Client: The target is ribonuclease HI from Roseobacteraceae.

Target sequence: MTYIVINADGACLGNPGPGGYAASVSRSSGGIETKRSIQKGAIHATTNNRMELLAAIAALQCIKRDEAAPITVRSDSQYLIKGMNEWLPRWRSDNWRGASGMLIKNDDLWRRLVDLSKGLQIVWEWIKGHSGDQGNEEVDALASEQAQSALAALNSNRTKG

Starting binder: DPFMRRFQRALLRNARQKLDNPRGISSEDLRELRRLIAAIRRVSRGGGSAASRARLERLYARLIALVQRIRIARQ

A model of the two together, with the target as the first chain:
Amino acid sequence: MTYIVINADGACLGNPGPGGYAASVSRSSGGIETKRSIQKGAIHATTNNRMELLAAIAALQCIKRDEAAPITVRSDSQYLIKGMNEWLPRWRSDNWRGASGMLIKNDDLWRRLVDLSKGLQIVWEWIKGHSGDQGNEEVDALASEQAQSALAALNSNRTKG
Amino acid sequence: DPFMRRFQRALLRNARQKLDNPRGISSEDLRELRRLIAAIRRVSRGGGSAASRARLERLYARLIALVQRIRIARQ
């Protein structure tokens, strides 16, 4: 049996501030991992919640549109997990607007996630951060590394050494 | 299969989260969510026969399709 496990995490140094995202995409068959990839990136001025969404987006962009394998997305972001599991139907019925009539925050990224999810068999699972989950700890470290890279680039005019 | 057991547990949680936040979900879809969750619970109590496992697999397949349709919206 073939299945996919995604771990996703984001980090931001300040809110807003320099940030990073990371996701691992693992394909397994018969209980054996057959393929693994890492998606990661750094953003100079962003927010923690945007990085959490971008991590999931980056992972799903690696998934072919007609993928038949069941997919679990794991994250320690309650924002991401509650959005995907609880808030989307209301947001979509309210035309992506909150109680104020304004567009909800990060509507651009939420719409992208909906788009990328079409035709896929996905469950969204919350993982407690810093709880010994190796997949979560891996992407947490990578996202933090990307955020630090973004910070270092802002502090440096250009590499001169 | 440890992956599938964890996947199915998460699927039931995802389905219950939609029942807890029903705004924007059609009455027909809410009724079907409740029916599938109840059927899964009932078949799970019936033991571990091959017939019961096959029935559960079909119920979970229907549940994931419904959960995804609710997230994405019907065309």

Consultant: All structures and binding effects here are computed predictions, not measurements.

Client: In the binder's first helix, Phe3 rests against target Tyr3, Val5 and Pro70, while Gln17 hydrogen-bonds to target Asn85 and Glu86. Does Phe3→Gly with Gln17→Trp weaken or strengthen the grip?

Consultant: It weakens the predicted grip. Gly3 hardly reaches the target, and Trp17 lies against target Glu86 without either hydrogen bond. Binder Asn14 and Asn21 each lose a bond too, so a disrupted polar network may be responsible.

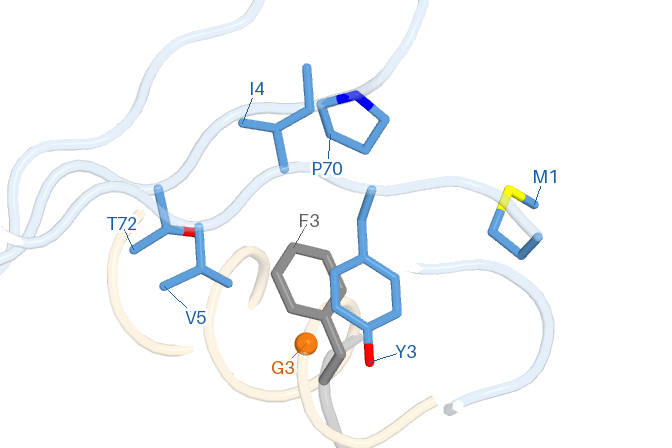
Phe3→Gly near target Tyr3, Val5 and Pro70, with the old side chain gray, the new one orange and target residues blue. Only one of the repeated predictions is pictured each time, with dashes for its possible hydrogen bonds; the description keeps to bonds found in a majority of the models.

Client: Binder Arg6 forms a salt bridge with target Glu125, and Ile70, in the third helix, grazes target Pro89 and Arg92. Does Arg6→Val with Ile70→Phe make a stronger partner than the running best?

Consultant: No, a much weaker one is predicted, with no reliable placement on the target. Valine cannot keep the salt bridge, though the bulkier Phe70 could also contribute.

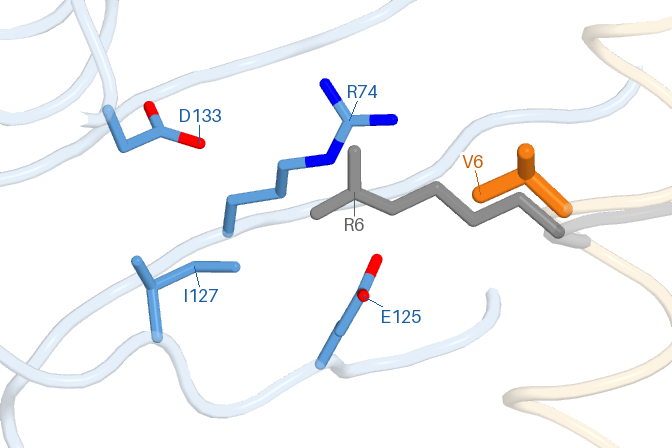
Arg6→Val, overlaid on the earlier pose, near target Arg74 and Glu125.

Client: Would Phe3→Met with Arg6→Leu, replacing that packed ring and that salt-bridging residue, lose grip?

Consultant: Yes, its modelled grip loosens greatly, leaving its position uncertain. Leucine offers no charge to target Glu125, a plausible cause, although the methionine's effect cannot be separated.

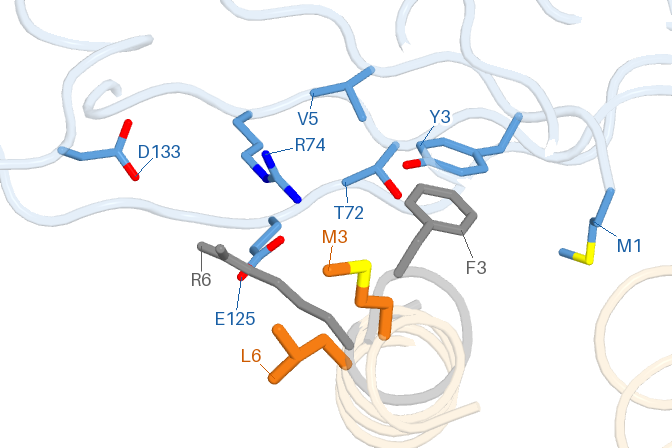
Phe3→Met and Arg6→Leu, overlaid on the earlier pose, near target Tyr3 and Glu125.

Client: Next to Phe3, binder Met4 touches target Met1. Does Phe3→Leu with Met4→Leu weaken or strengthen the hold?

Consultant: It sharply weakens the expected hold, and no dependable arrangement emerges. Both positions stay hydrophobic, so shape may matter, but there are no trustworthy contacts to explain it.

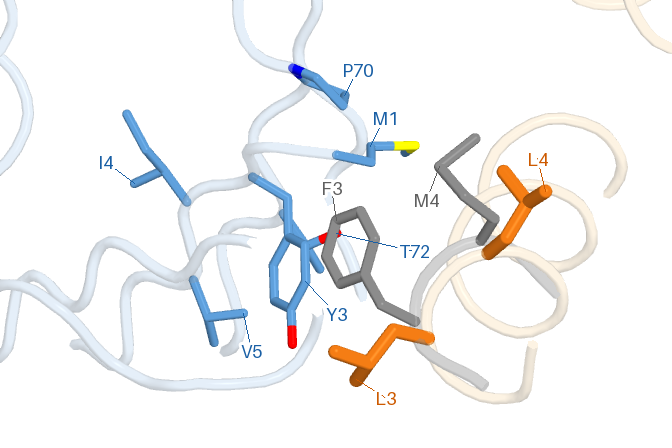
Phe3→Leu and Met4→Leu, overlaid on the earlier pose, near target Met1, Tyr3 and Pro70.

Client: Binder Asn14 hydrogen-bonds to target Asn85 and the target's Trp124 backbone. Arg23, in a binder loop, shares a backbone bond with target Arg90 and a salt bridge with target Asp94. Does Asn14→Val with Arg23→Phe give a stronger partner?

Consultant: No, a weaker one, by prediction. Val14 still meets target Asn85 and Phe23 meets target Arg90, but those polar links vanish, as does one hydrogen bond each from binder Gln17 and Asn21. Nonpolar contact seems a poor substitute here.

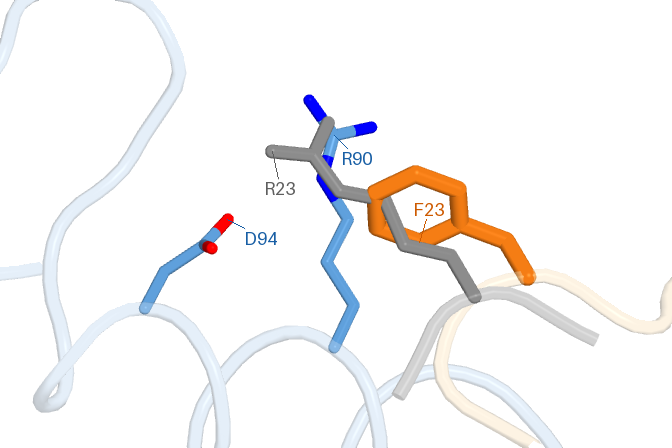
Arg23→Phe beside target Arg90 and Asp94.

Client: The binder's loop residue Gly24 skims target Pro89, Arg90 and Ser93. Would Gly24→Leu, with Arg6→Glu at the salt bridge, lose grip?

Consultant: Yes, the computed grip loosens drastically, without a credible bound position. Glu6 would probably repel target Glu125, and leucine may restrict the loop.

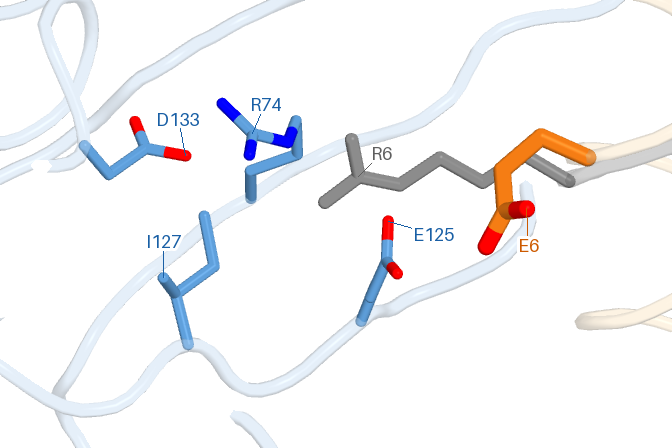
Arg6→Glu near target Arg74, Glu125 and Asp133.

Client: In the same loop, Ile25 leans on target Pro89. Does Ile25→Val with Arg6→Trp weaken or strengthen binding?

Consultant: It greatly weakens predicted binding, and the placement is unresolved. Every Arg6 replacement so far has fared this way, suggesting that its positive charge matters, though each has had a companion edit.

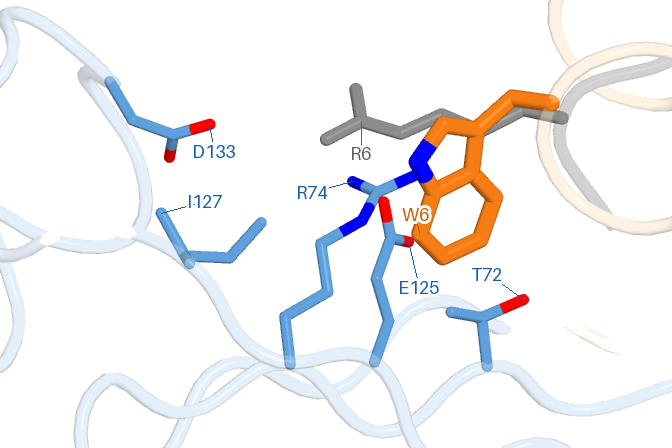
Arg6→Trp, overlaid on the earlier pose, near target Arg74, Glu125 and Ile127.

Client: Phe7, in the first helix, sits against target Pro70, Ile71 and Val123. Does Phe7→Tyr, with Phe3→Gly removing the neighboring ring, make a stronger partner?

Consultant: No, a roughly equivalent one is predicted, so the starting design remains the running best. Tyr7 keeps those contacts, while Gly3 only brushes target Tyr3. Binder Met4 gains contact with target Pro70, and binder Gln17 lets go of target Glu86. The Phe3 ring appears dispensable, at least alongside Tyr7.

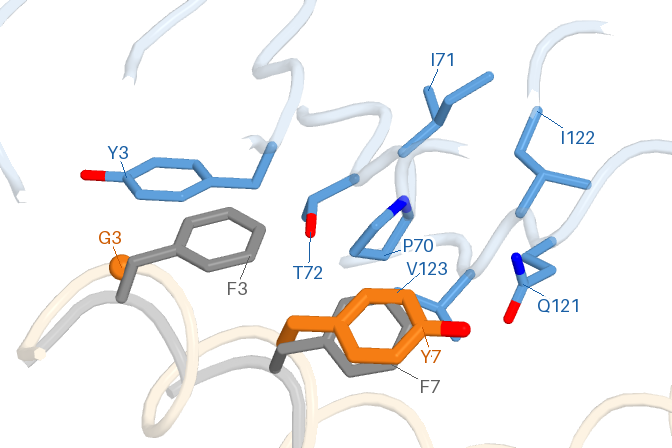
Phe7→Tyr and Phe3→Gly near target Tyr3, Pro70, Ile71 and Val123.

Client: In the third helix, Arg71 hydrogen-bonds to target Asn85 and the backbones of target Met84 and Ile122, and touches target Trp124. Binder Ile72 nestles against target Ser117 and Lys118. Would Arg71→Ala with Ile72→Glu lose grip?

Consultant: Yes, its modelled grip loosens severely. Ala71 loses those contacts, and Glu72 trades its packing for a hydrogen bond to the target's Gly119 backbone. A charge may suit position 72 poorly, but this trial cannot divide the blame.

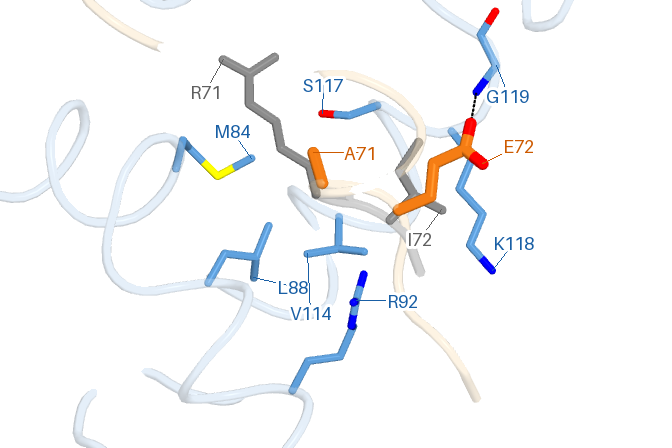
Arg71→Ala and Ile72→Glu near target Met84, Arg92, Lys118 and Gly119.

Client: At those same positions, does Arg71→His with Ile72→Lys weaken or strengthen the grip?

Consultant: It weakens the predicted grip greatly, leaving no convincing pose. Both charges at position 72 now accompany large losses, which hints that it needs a hydrophobic side chain.

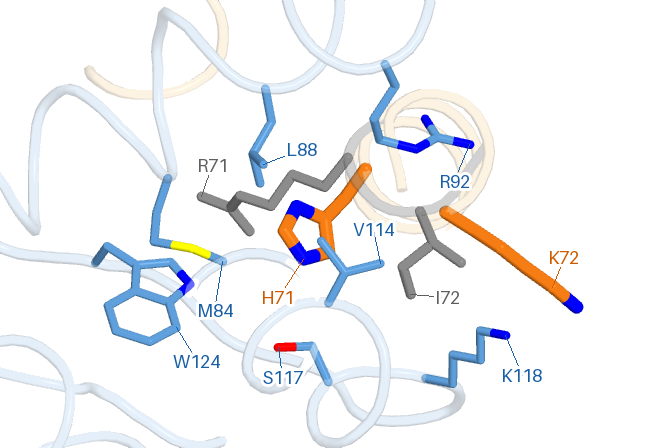
Arg71→His and Ile72→Lys, overlaid on the earlier pose, near target Met84, Val114 and Lys118.

Client: Binder Phe3 and Phe7 both contact target Pro70. Does Phe3→Thr with Phe7→Met give a stronger partner?

Consultant: No, a far weaker one is expected, with its docking uncertain. Since the ring at position 3 can be spared in another setting, losing the one at position 7, or both together, is the likelier cause.

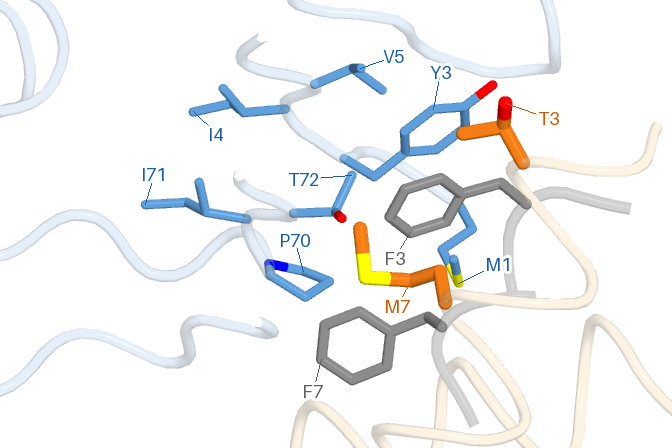
Phe7→Met and Phe3→Thr near target Tyr3, Pro70 and Ile71.

Client: Binder Ala10, a helical turn from Phe7, also touches target Val123. Would Phe7→Ile with Ala10→Met lose grip?

Consultant: Yes, the computed grip is much looser, with no reliable fit. Branched isoleucine may be unable to replace a flat ring, or methionine may be too long for its spot.

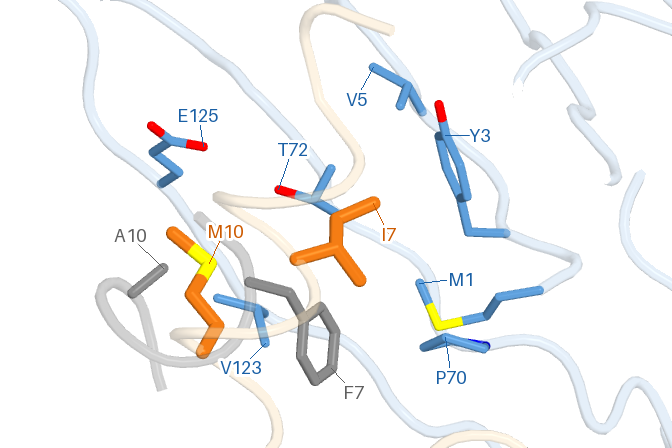
Phe7→Ile and Ala10→Met near target Pro70, Val123 and Glu125.

Client: Asn21, in the loop after the first helix, touches and hydrogen-bonds to target Glu86. Does Asn21→His, with Arg71→Ala removing that arginine's hydrogen bonds, weaken or strengthen the hold?

Consultant: It strengthens the predicted hold, and both edits enter the running best. His21 keeps both interactions with target Glu86, while Ala71 only grazes target Met84, Leu88 and Arg92. The contacts do not explain the gain, and neither edit can take sole credit. Still, Ala71 is tolerated here, which points toward Glu72 in the earlier loss.

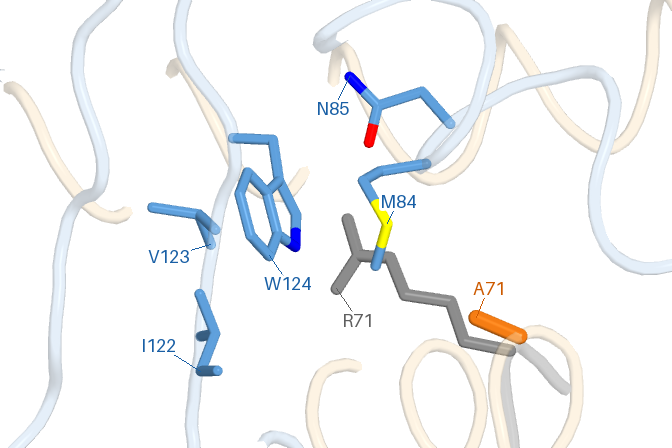
Arg71→Ala near target Met84, Asn85, Ile122 and Trp124.

Client: Binder Ala10 rests on target Val123, and Ala73, just past the third helix, scarcely reaches target Arg92. Does Ala10→Val with Ala73→Thr make a stronger partner than the running best?

Consultant: Yes, a stronger one is predicted, and both edits carry forward. Val10 spans target Val123 and Glu125, and Thr73 hydrogen-bonds through its backbone to target Arg92. Binder Asp1 also gains a bond to target Tyr3, and binder Phe7 reaches target Gln121. Modestly larger side chains may improve the fit, though their shares are unknown.

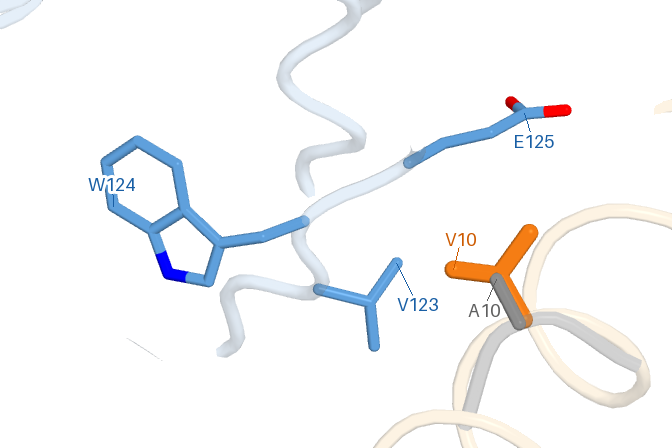
Ala10→Val beside target Val123, Trp124 and Glu125.

Client: Binder Phe3 now contacts target Tyr3, Val5, Ser28 and Gly31, while binder Arg74, in the tail, brushes target Arg92. Would Phe3→Tyr with Arg74→Asn lose grip?

Consultant: No, its modelled grip stays about the same, and neither edit is kept. Tyr3 retains the packing and adds a hydrogen bond to target Ser28, while Asn74 remains peripheral. Binder Gln68 loses its bond to the target's Ser117 backbone, perhaps offsetting the addition.

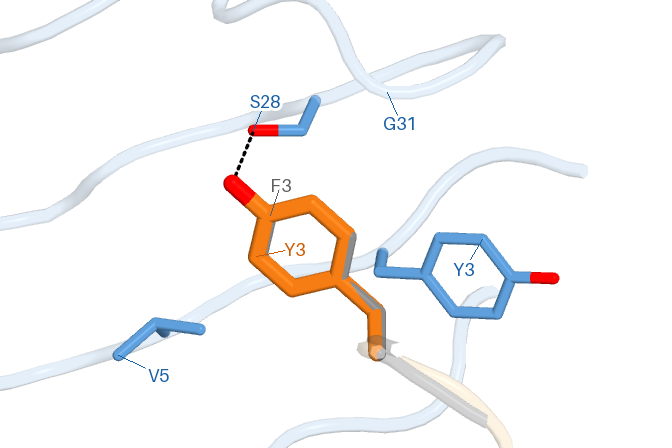
Phe3→Tyr among target Tyr3, Val5, Ser28 and Gly31.

Client: Binder Gly24 and Ala71 make only glancing contact, around target Arg90 and Leu88 respectively. Does Gly24→Leu with Ala71→Asn weaken or strengthen binding?

Consultant: It weakens predicted binding. Leu24 settles against target Arg90, while binder Arg23 loses its packing and backbone bond there. Asn71 adds little, and binder Asn14 loses its bond to target Asn85. Leucine may be displacing its neighbor, though Asn71 could contribute.

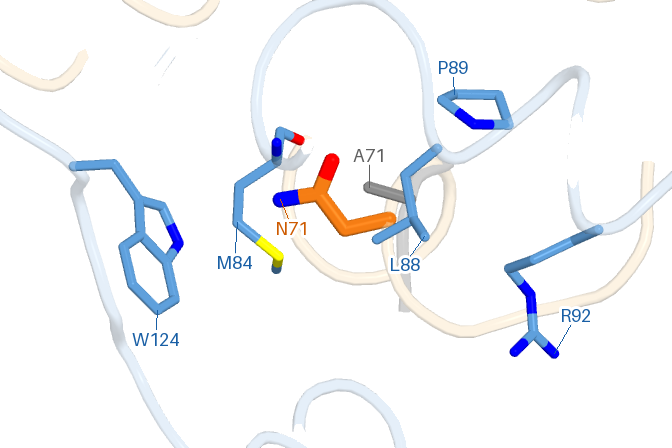
Ala71→Asn near target Met84, Leu88, Arg92 and Trp124.

Client: Binder Asp1 bonds to target Tyr3, and binder Ile25 lies against target Pro89. Does Asp1→His with Ile25→Arg give a stronger partner?

Consultant: No, a weaker one is computed. His1 loses hold of target Tyr3. Arg25 keeps the proline contact and bonds to the target's Asn85 backbone, but binder Lys18 shifts from that backbone to the side chain, and binder Asn14 loses its bond there. Either disturbance could outweigh the new bond.

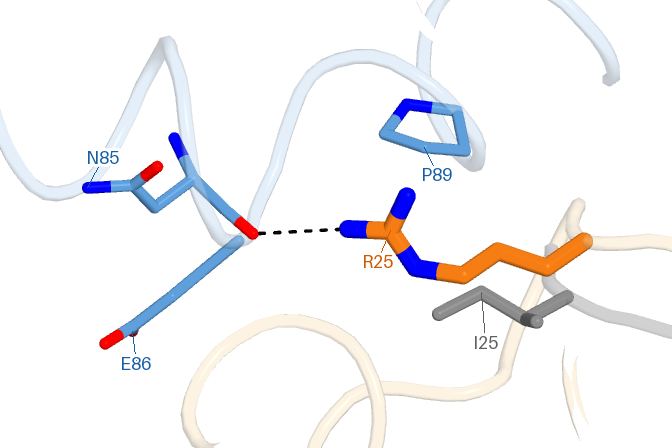
Ile25→Arg near target Asn85, Glu86 and Pro89.

Client: Which design is best overall?

Consultant: The one carrying Ala10→Val, Asn21→His, Arg71→Ala and Ala73→Thr. It is predicted to bind far better than the start, with a confidently modelled interface.

Final binder: DPFMRRFQRVLLRNARQKLDHPRGISSEDLRELRRLIAAIRRVSRGGGSAASRARLERLYARLIALVQRIAITRQ

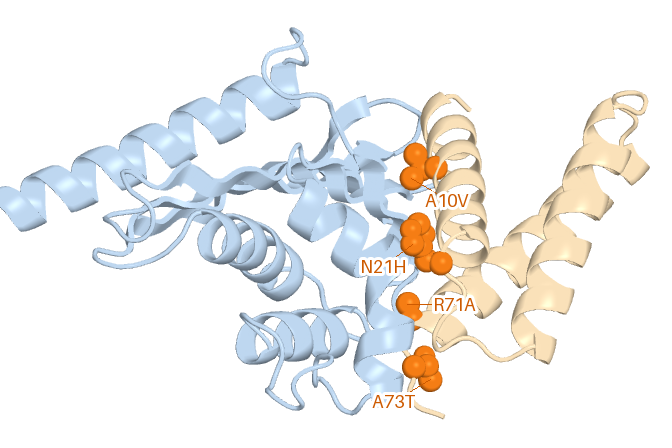
The final complex, with the target pale blue, the binder pale orange and side chains that differ from the start as orange spheres.

Client: What does this target want from a binder?

Consultant: The predictions favor a first helix that covers the target's strands around Val123, with an aromatic ring at binder position 7, a compact hydrophobic residue such as valine at 10, and Arg6 facing target Glu125. Position 3 seems less strict. Further along, they favor hydrogen-bonding side chains at 14, 17, 18 and 21 for target Asn85 and Glu86, then Arg23, Gly24 and Ile25 beside target Pro89 and Arg90.

At the binder's other end, they favor Gln68 bonding to the target's backbone, hydrophobic Ile72 against target Val114, Ser117 and Lys118, and a backbone bond from Thr73 to target Arg92. Alanine suffices at 71.

Because the edits come in pairs, these preferences are inferences. They argue against replacing Arg6, removing the ring at 7, putting a charge at 72, adding bulk at 24, or exchanging the central polar side chains for hydrophobic ones.